Nanobody designs against a bacterial fasciclin domain-containing protein

The target is a bacterial fasciclin domain-containing protein, with this sequence: MPAKIRRKKFRGRQSNERAAAVKAAGLVETLQGAGPFTVFAPTNEAFNLLPAGTVDDLVKPGNQATLTAILTYHVVPGRLDSKELEKRARKNGGKAELTTVQGAKLWVMKDDAGNWWVTDGKGGTAKITIANVHQKNGVIHVIDHVLMPAP

The starting nanobody, numbered sequentially like the target, is: QVQLVESGGGLVQPGGSLRLSCAASGFFDRIGIMAWFRQAPGKEREGVSWLRLDEGRTTYVDSVKDRFTISRHNANNTVYLQMNMLKPEDTAIYYCAAMATVRRGDGFVLRFYWGQGTQVTVSS

A model of the two together, with the target as the first chain:
Amino acid sequence: MPAKIRRKKFRGRQSNERAAAVKAAGLVETLQGAGPFTVFAPTNEAFNLLPAGTVDDLVKPGNQATLTAILTYHVVPGRLDSKELEKRARKNGGKAELTTVQGAKLWVMKDDAGNWWVTDGKGGTAKITIANVHQKNGVIHVIDHVLMPAP
Amino acid sequence: QVQLVESGGGLVQPGGSLRLSCAASGFFDRIGIMAWFRQAPGKEREGVSWLRLDEGRTTYVDSVKDRFTISRHNANNTVYLQMNMLKPEDTAIYYCAAMATVRRGDGFVLRFYWGQGTQVTVSS
């Protein structure tokens, strides 16, 4: 019997789990608003790759605008599944150029092995590990690194 | 909740100017960014300009850079979009948006608040 994907309500436990609850719940809730949107959703493991203390700093009261900028950088207007991303990449030299809700750009490409990659404004890359998670108001692509906008 | 009301849209000739206003009211919890989006017929809603409320930094998409200016009146919750050198491709419904990270339990969620939109038509 195939495993059933369960909706999971995120709950904070420790500082790391609170940050995970912010990451997952916030990006999923965006899809419940006026859409459609595409969300590049980092895993918990992706957030653990950030330098120690980074998440703790971002959740401090004085950093709400910065946290919002980083979260909205993971959100793109439109329903951009891999078929649409491939179409846009063909029109732009192999890289789909996306303007995020935050305003800065992301670049999405498929390599020769068929893997999908996202490049952020700081030159970082994230692999799309689970593509095309269709939702009522959009698409989720799960990624293995947090995306960062350029300053 | 947060309520946003846009005004200032209308019909203008190419090369003309319009100033859009967005009056914000209601409870604000951790509003980090105010922004303008637009949606042309048959297209997805796209970002136009952003204002970070903590530091005043502004950002623009390339197609409107040097023509549009986002600003805020510090004494009230009103954000403006001055649109100069308007082109037919600027024709769209313009939406004001507020983007916030809102506390939920011991974490935060990202929330979008949208206005009703105001029509801008650039036509000879």
């Amino acid at each position: 019997m195939p495993a059933k994907i369960r909706r999971k309500k995120f709950r904070g436990r420790q500082s790391n789990e609170r940050a995970a609850a912010v990451k997952a719940a916030g990006l999923v809730e965006t899809l419940q608003g006026a859409g459609p949107f595409t969300v590049f959703a980092p895993t918990n493991e992706a957030f653990n790759l950030l330098p120690a203390g980074t998440v703790d700093d971002l959740v401090k009261p004085g950093n709400q605008a910065t946290l919002t900028a980083i979260l909205t950088y993971h959100v793109v207007p439109g329903r951009l599944d891999s078929k649409e991303l491939e179409k846009r990449a063909r029109k732009n030299g192999g890289k789909a150029e996306l303007t995020t809700v935050q305003g800065a750009k992301l670049w999405v490409m498929k390599d020769d092995a068929g893997n999908w990659w996202v490049t952020d404004g700081k030159g970082g890359t994230a692999k799309i590990t689970i593509a095309n998670v269709h939702q009522k108001n959009g698409v989720i692509h799960v990624i293995d690194h947090v995306l960062m906008p350029a300053p | 909740q947060v309520q946003l009301v846009e005004s200032g849209g209308g019909l203008v000739q190419p090369g003309g100017s319009l100033r859009l206003s967005c009056a914000a009211s209601g409870f604000f919890d951790r509003i980090g960014i105010m922004a303008w989006f637009r949606q042309a017929p048959g297209k997805e809603r796209e970002g136009v300009s952003w204002l970070r409320l903590d530091e005043g930094r502004t950002t623009y998409v390339d197609s409107v850079k040097d023509r549009f200016t986002i600003s805020r009146h510090n004494a009230n919750n009103t954000v403006y979009l001055q649109m100069n050198m308007l082109k037919p491709e600027d024709t769209a419904i313009y939406y004001c948006a507020a983007m916030a990270t809102v506390r939920r339990g011991d974490g935060f969620v990202l929330r979008f608040y949208w206005g009703q939109g105001t029509q801008v038509t650039v036509s000879s």

All structures and binding outcomes here come from computer models, not from measurements.

The first mutant carries W50H, R52D, R57Y and F108L, and predicted binding gets much worse. In the parent sequence, W50 of CDR2 covers the target's V101–G103 and hydrogen-bonds to the V101 backbone. Binder R52 bonds to target T66, CDR3's F108 rests against target V59 and L67, and R57 only grazes the target. The mutant has no reliable modeled placement, and no single change can be blamed.

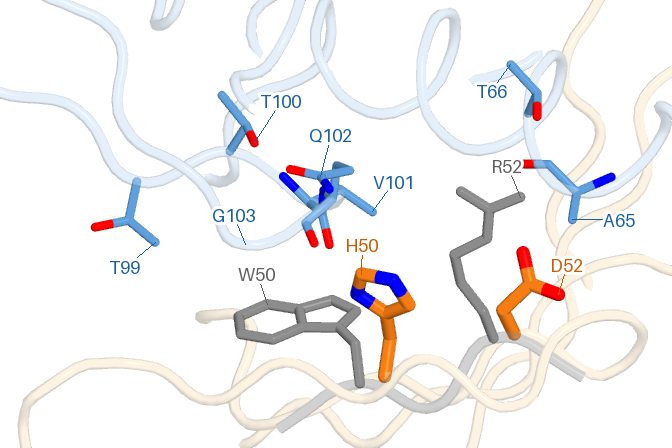
W50H and R52D near target T66 and V101–G103, with old side chains gray, new ones orange and target residues blue. Each close-up shows one of several predicted models, with close polar atoms joined by dashes; the text follows the consensus of the predictions, so the two can differ.

The L110A, F112K variant's predicted affinity decreases sharply. These CDR3 residues originally cover target L71, T72 and V101. The mutant cannot be positioned with confidence, plausibly because alanine leaves a gap and lysine brings charge to a largely nonpolar surface.

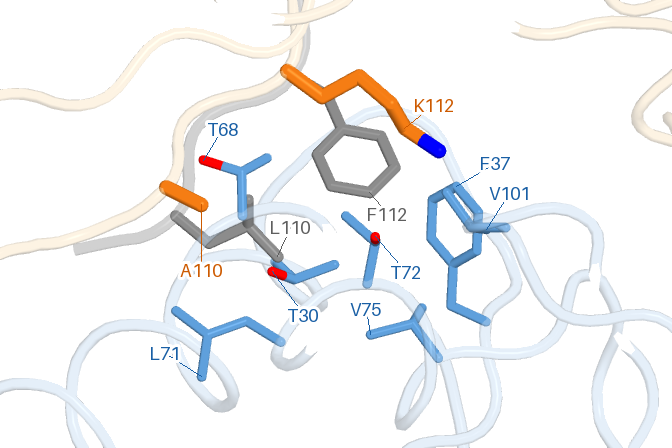
F112K and L110A, laid onto the parent's pose, near target L71, T72 and V101.

Bearing R52Q and L110V, the binder is predicted to bind less strongly. Valine retains the contacts with target L71 and T72, but the shorter, neutral glutamine loses arginine's hydrogen bond to target T66. That loss may matter, as may valine's smaller bulk.

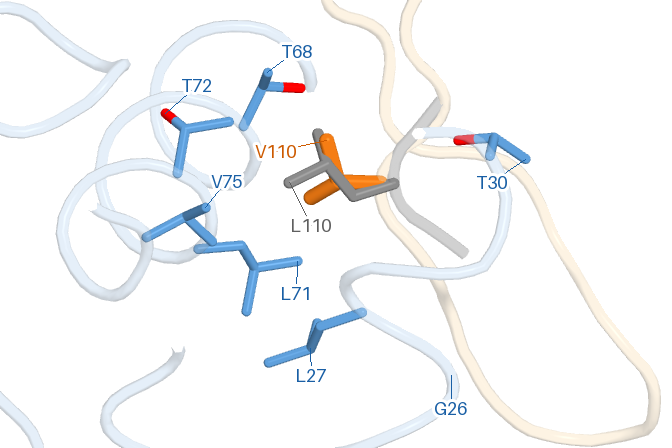
L110V beside target L71 and T72.

Honestly, the I33M, T101L mutant looks like a large step backward in the predictions. Binder I33, in CDR1, lies against target T68 and A69, while CDR3's T101 hydrogen-bonds to T68 through both backbone and side chain. No dependable complex emerges. Leucine lacks the hydroxyl, which may contribute.

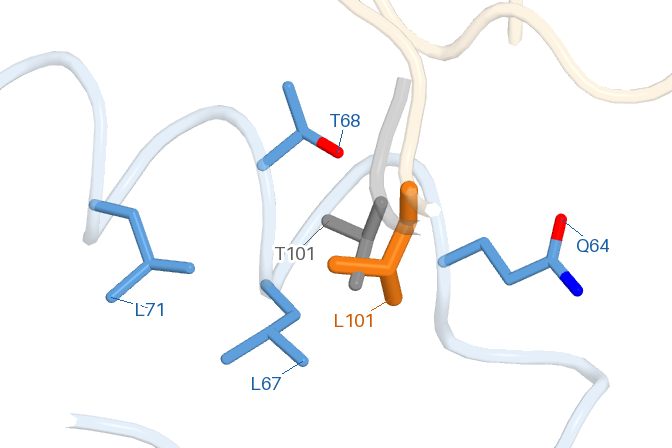
T101L near target Q64, L67 and T68.

When it comes to R57F, T101E, D106E and F112M, predicted binding gets far worse. Binder positions 57 and 106 have little or no target contact to lose. Glutamate, however, replaces the hydroxyl that bonds to target T68, and methionine replaces the ring against target T72 and V101. With the mutant's placement uncertain, these are only suspects.

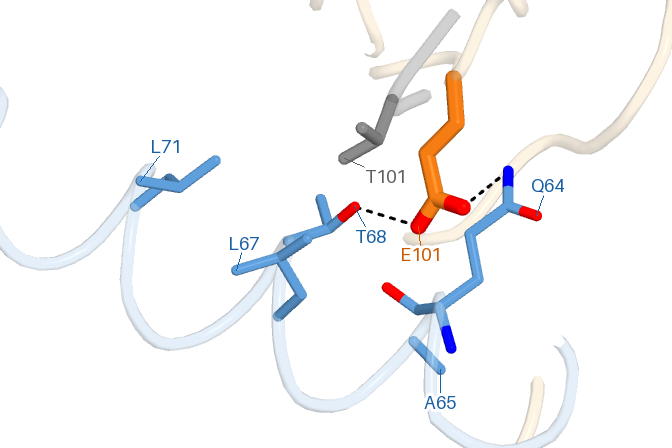
T101E near target L67, T68 and L71.

The expected affinity of the R30S, R52A, V109T, L110N variant falls steeply. The parent's R30 touches target Q64, its R52 bonds to target T66, and its V109 makes no lasting contact. There is no trustworthy model of the new interface, but polar asparagine seems a poor substitute for leucine against target L71.

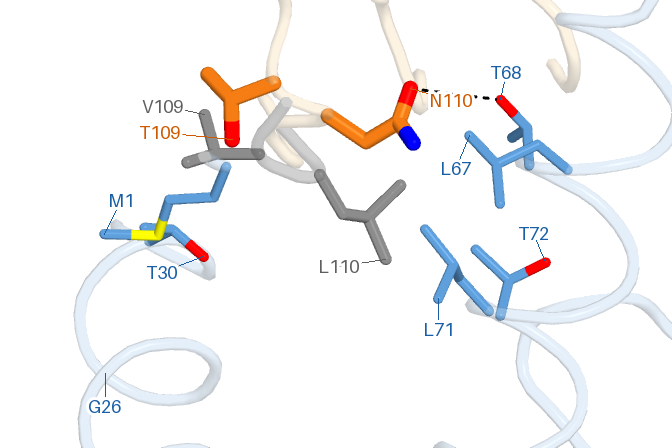
L110N and V109T near target T30, L71 and T72.

With M99F and T101S in CDR3, the binder is predicted to bind more strongly. Phenylalanine keeps methionine's contact with target T72 and also reaches target V101, although binder F112 loses touch with T72. Serine preserves the hydroxyl bond to target T68, while its backbone bonds to target Q64 instead. Broader nonpolar coverage with the hydroxyl intact may explain the gain. This mutant becomes the parent sequence.

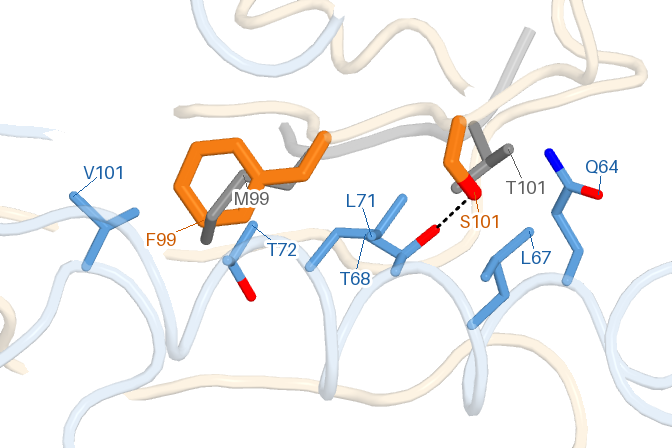
T101S and M99F with target Q64, T68, T72 and V101.

The R104Q, L110F mutant looks like a major predicted setback. In the current parent, R104 forms a salt bridge with target E29, and L110 nestles among target L27, L71 and T72, with a backbone bond to T30. The mutant finds no convincing placement. Glutamine removes the charge, and phenylalanine may be too bulky for the leucine's site.

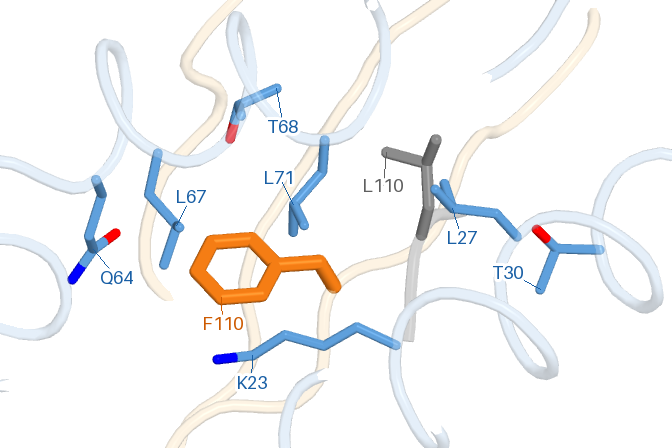
L110F near target L27, T30 and L71.

Now, with G32D and F112I, predicted binding gets better. Glycine in CDR1 hardly reaches the target, whereas aspartate hydrogen-bonds to target Q64 and T68, whose side chains are good donors for a carboxylate. Isoleucine trades the ring's contacts with target V75 and V101 for T30 while keeping F37, which binder W114 now also touches. The added bonds are a plausible source of the gain, but neither change is isolated. Both enter the parent sequence.

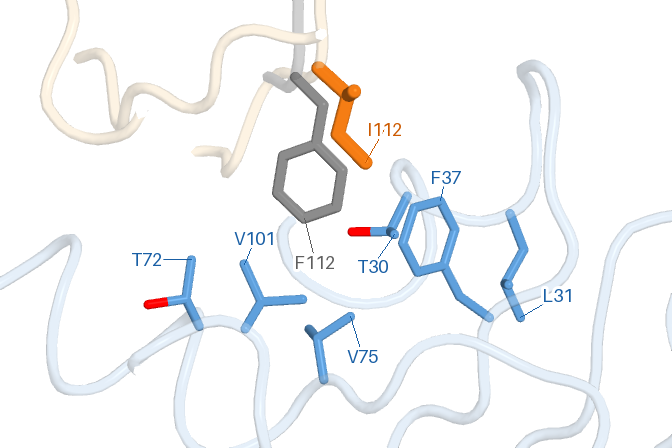
F112I among target T30, F37, V75 and V101.

The R30S, D32P, M34I, R111P variant's computed affinity drops substantially. Binder position 30 loses its backbone bond to target Q64, P32 cannot make the aspartate's bonds, and P111 gives up a salt bridge with target E29. Position 34 stays out of contact. The binder shifts, gaining contacts around target A34, G35 and Q102 but losing W50's bond to target V101. Prolines may also distort their loops.

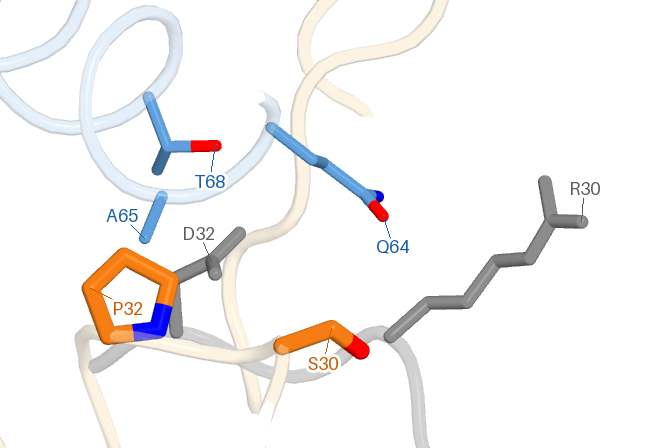
D32P and R30S beside target Q64, A65 and T68.

Bearing R57T and G107T, the binder is expected to bind less strongly. Binder R57 skims target Q102–A104 and G107 skims target V22, while neither threonine makes steady contact. Such faint contacts do not explain the decline.

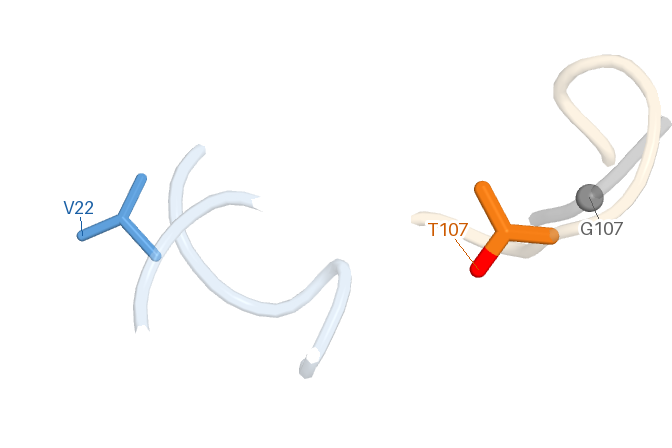
G107T near target V22.

Honestly, the I33F, A100L, S101T, F108I mutant looks like an improvement in the models. Where I33 touches target T72 and V101, F33 lies along the helix at target A65, T68 and A69, whose small side chains probably leave room for a ring. The restored T101 keeps both kinds of bond to target T68, I108 still covers target V59 and L67, and L100 remains peripheral. Binder I112 gains target T72, while D54 loosens from target A65. The changes share the credit and form the new parent sequence.

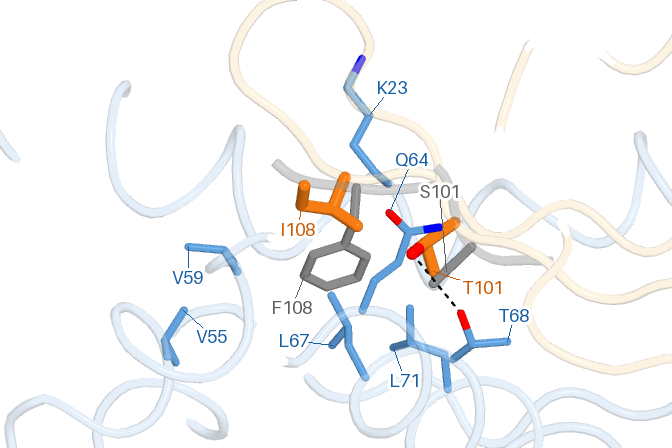
F108I and S101T with target V59, L67 and T68.

As for F33M, D54E, D106E and R111P, predicted binding gets much worse. Methionine removes the ring from target A65, T68 and A69, and proline replaces an arginine resting against target T30. The two aspartates have little or no contact beforehand. The modeled complex is too uncertain to separate these effects.

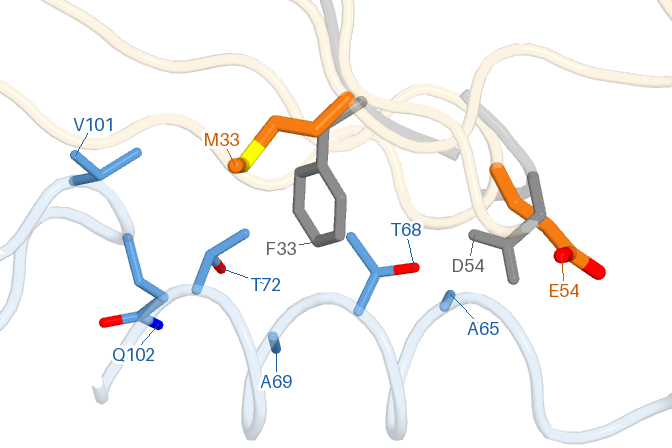
F33M and D54E near target A65, T68 and A69.

The F33Y, D54S, L100E, V109F variant's predicted affinity decreases greatly. Y33 bonds to the backbone of target A65 but leaves A69, S54 and E100 lose marginal contacts, and F109 reaches target G26. Binder T101 and R103 gain contacts, while R30 and R52 lose their bonds to target Q64 and T66. This mixed picture does not account for so large a drop.

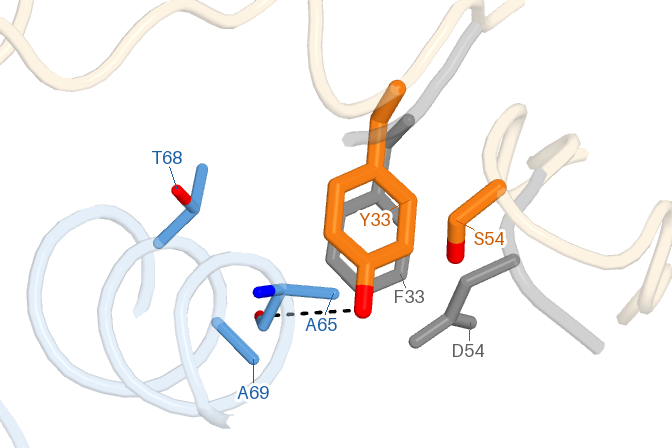
F33Y and D54S near target A65, T68 and A69.

Carrying D32Q and F33Y, the binder has about the same predicted strength, and the parent sequence stays. Q32 bonds to target T68 but no longer to Q64. Y33 keeps the ring's contacts and adds a bond to the target's A65 backbone, perhaps offsetting bonds lost by binder R30, R52 and the T101 backbone. Tyrosine alone therefore seems unlikely to explain the previous mutant's decline.

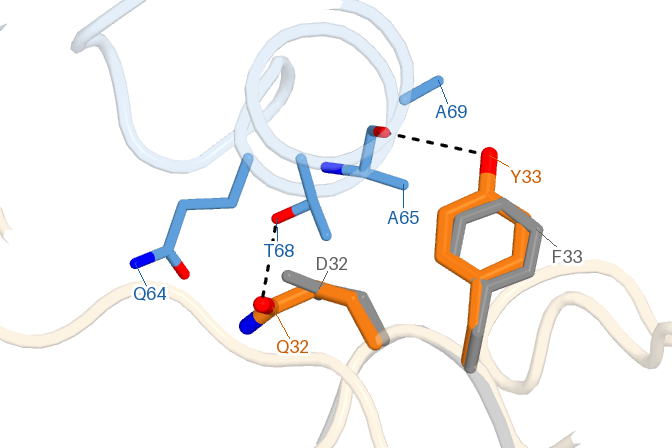
D32Q and F33Y beside target Q64, A65, T68 and A69.

The D32P, F33L mutant looks, by prediction, like a big step backward. Proline still touches target A65 and T68 but forms no hydrogen bonds, and leucine loses steady contact altogether. Binder R30 and R52 also lose their bonds, although T101 gains one to target Q64. CDR1 apparently fits the helix less well without its polar group and ring.

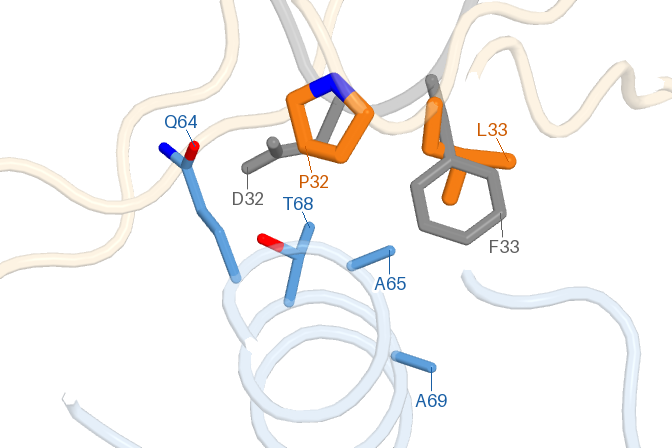
D32P and F33L near target Q64, A65, T68 and A69.

The best design carries G32D, I33F, M99F, A100L, F108I and F112I, with T101 back as it began. It has a confidently modeled interface and is predicted to bind far better than the start: QVQLVESGGGLVQPGGSLRLSCAASGFFDRIDFMAWFRQAPGKEREGVSWLRLDEGRTTYVDSVKDRFTISRHNANNTVYLQMNMLKPEDTAIYYCAAFLTVRRGDGIVLRIYWGQGTQVTVSS

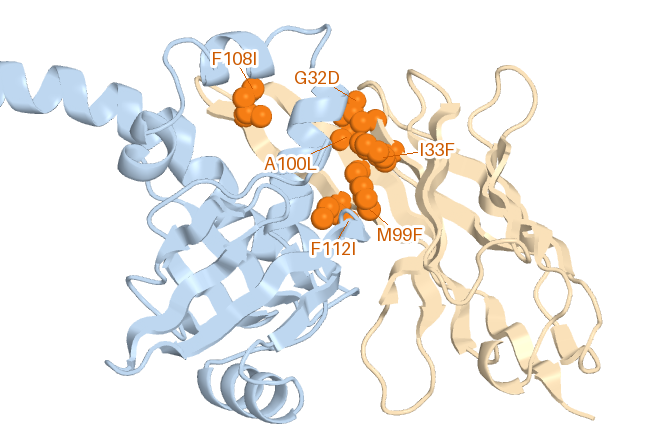
The final complex, with the target pale blue, the binder pale orange and side chains that differ from the start as orange spheres.

The predictions favor a binder that grips the target's Q64–T72 helix with hydrogen bonds and covers the neighboring nonpolar surface. Around target T68, they favor a hydrogen-bonding side chain such as aspartate at binder position 32, an aromatic ring at 33 and a small hydroxyl residue at 101. On the nonpolar side, they favor F99 against target T72 and V101, I108 against V59 and L67, L110 against L27, L71 and T72, and I112 against L31 and T72. Binder W50 and R52 are worth keeping for their bonds to target V101 and T66, as are framework F37, E44 and W114, which meet target V101, R88 and A34, respectively.

The predictions disfavor proline at binder positions 32 and 111, methionine or leucine at 33, leucine or glutamate at 101, lysine or methionine at 112, and every replacement tried for L110. Because the changes always come in combination, each of these preferences is an inference.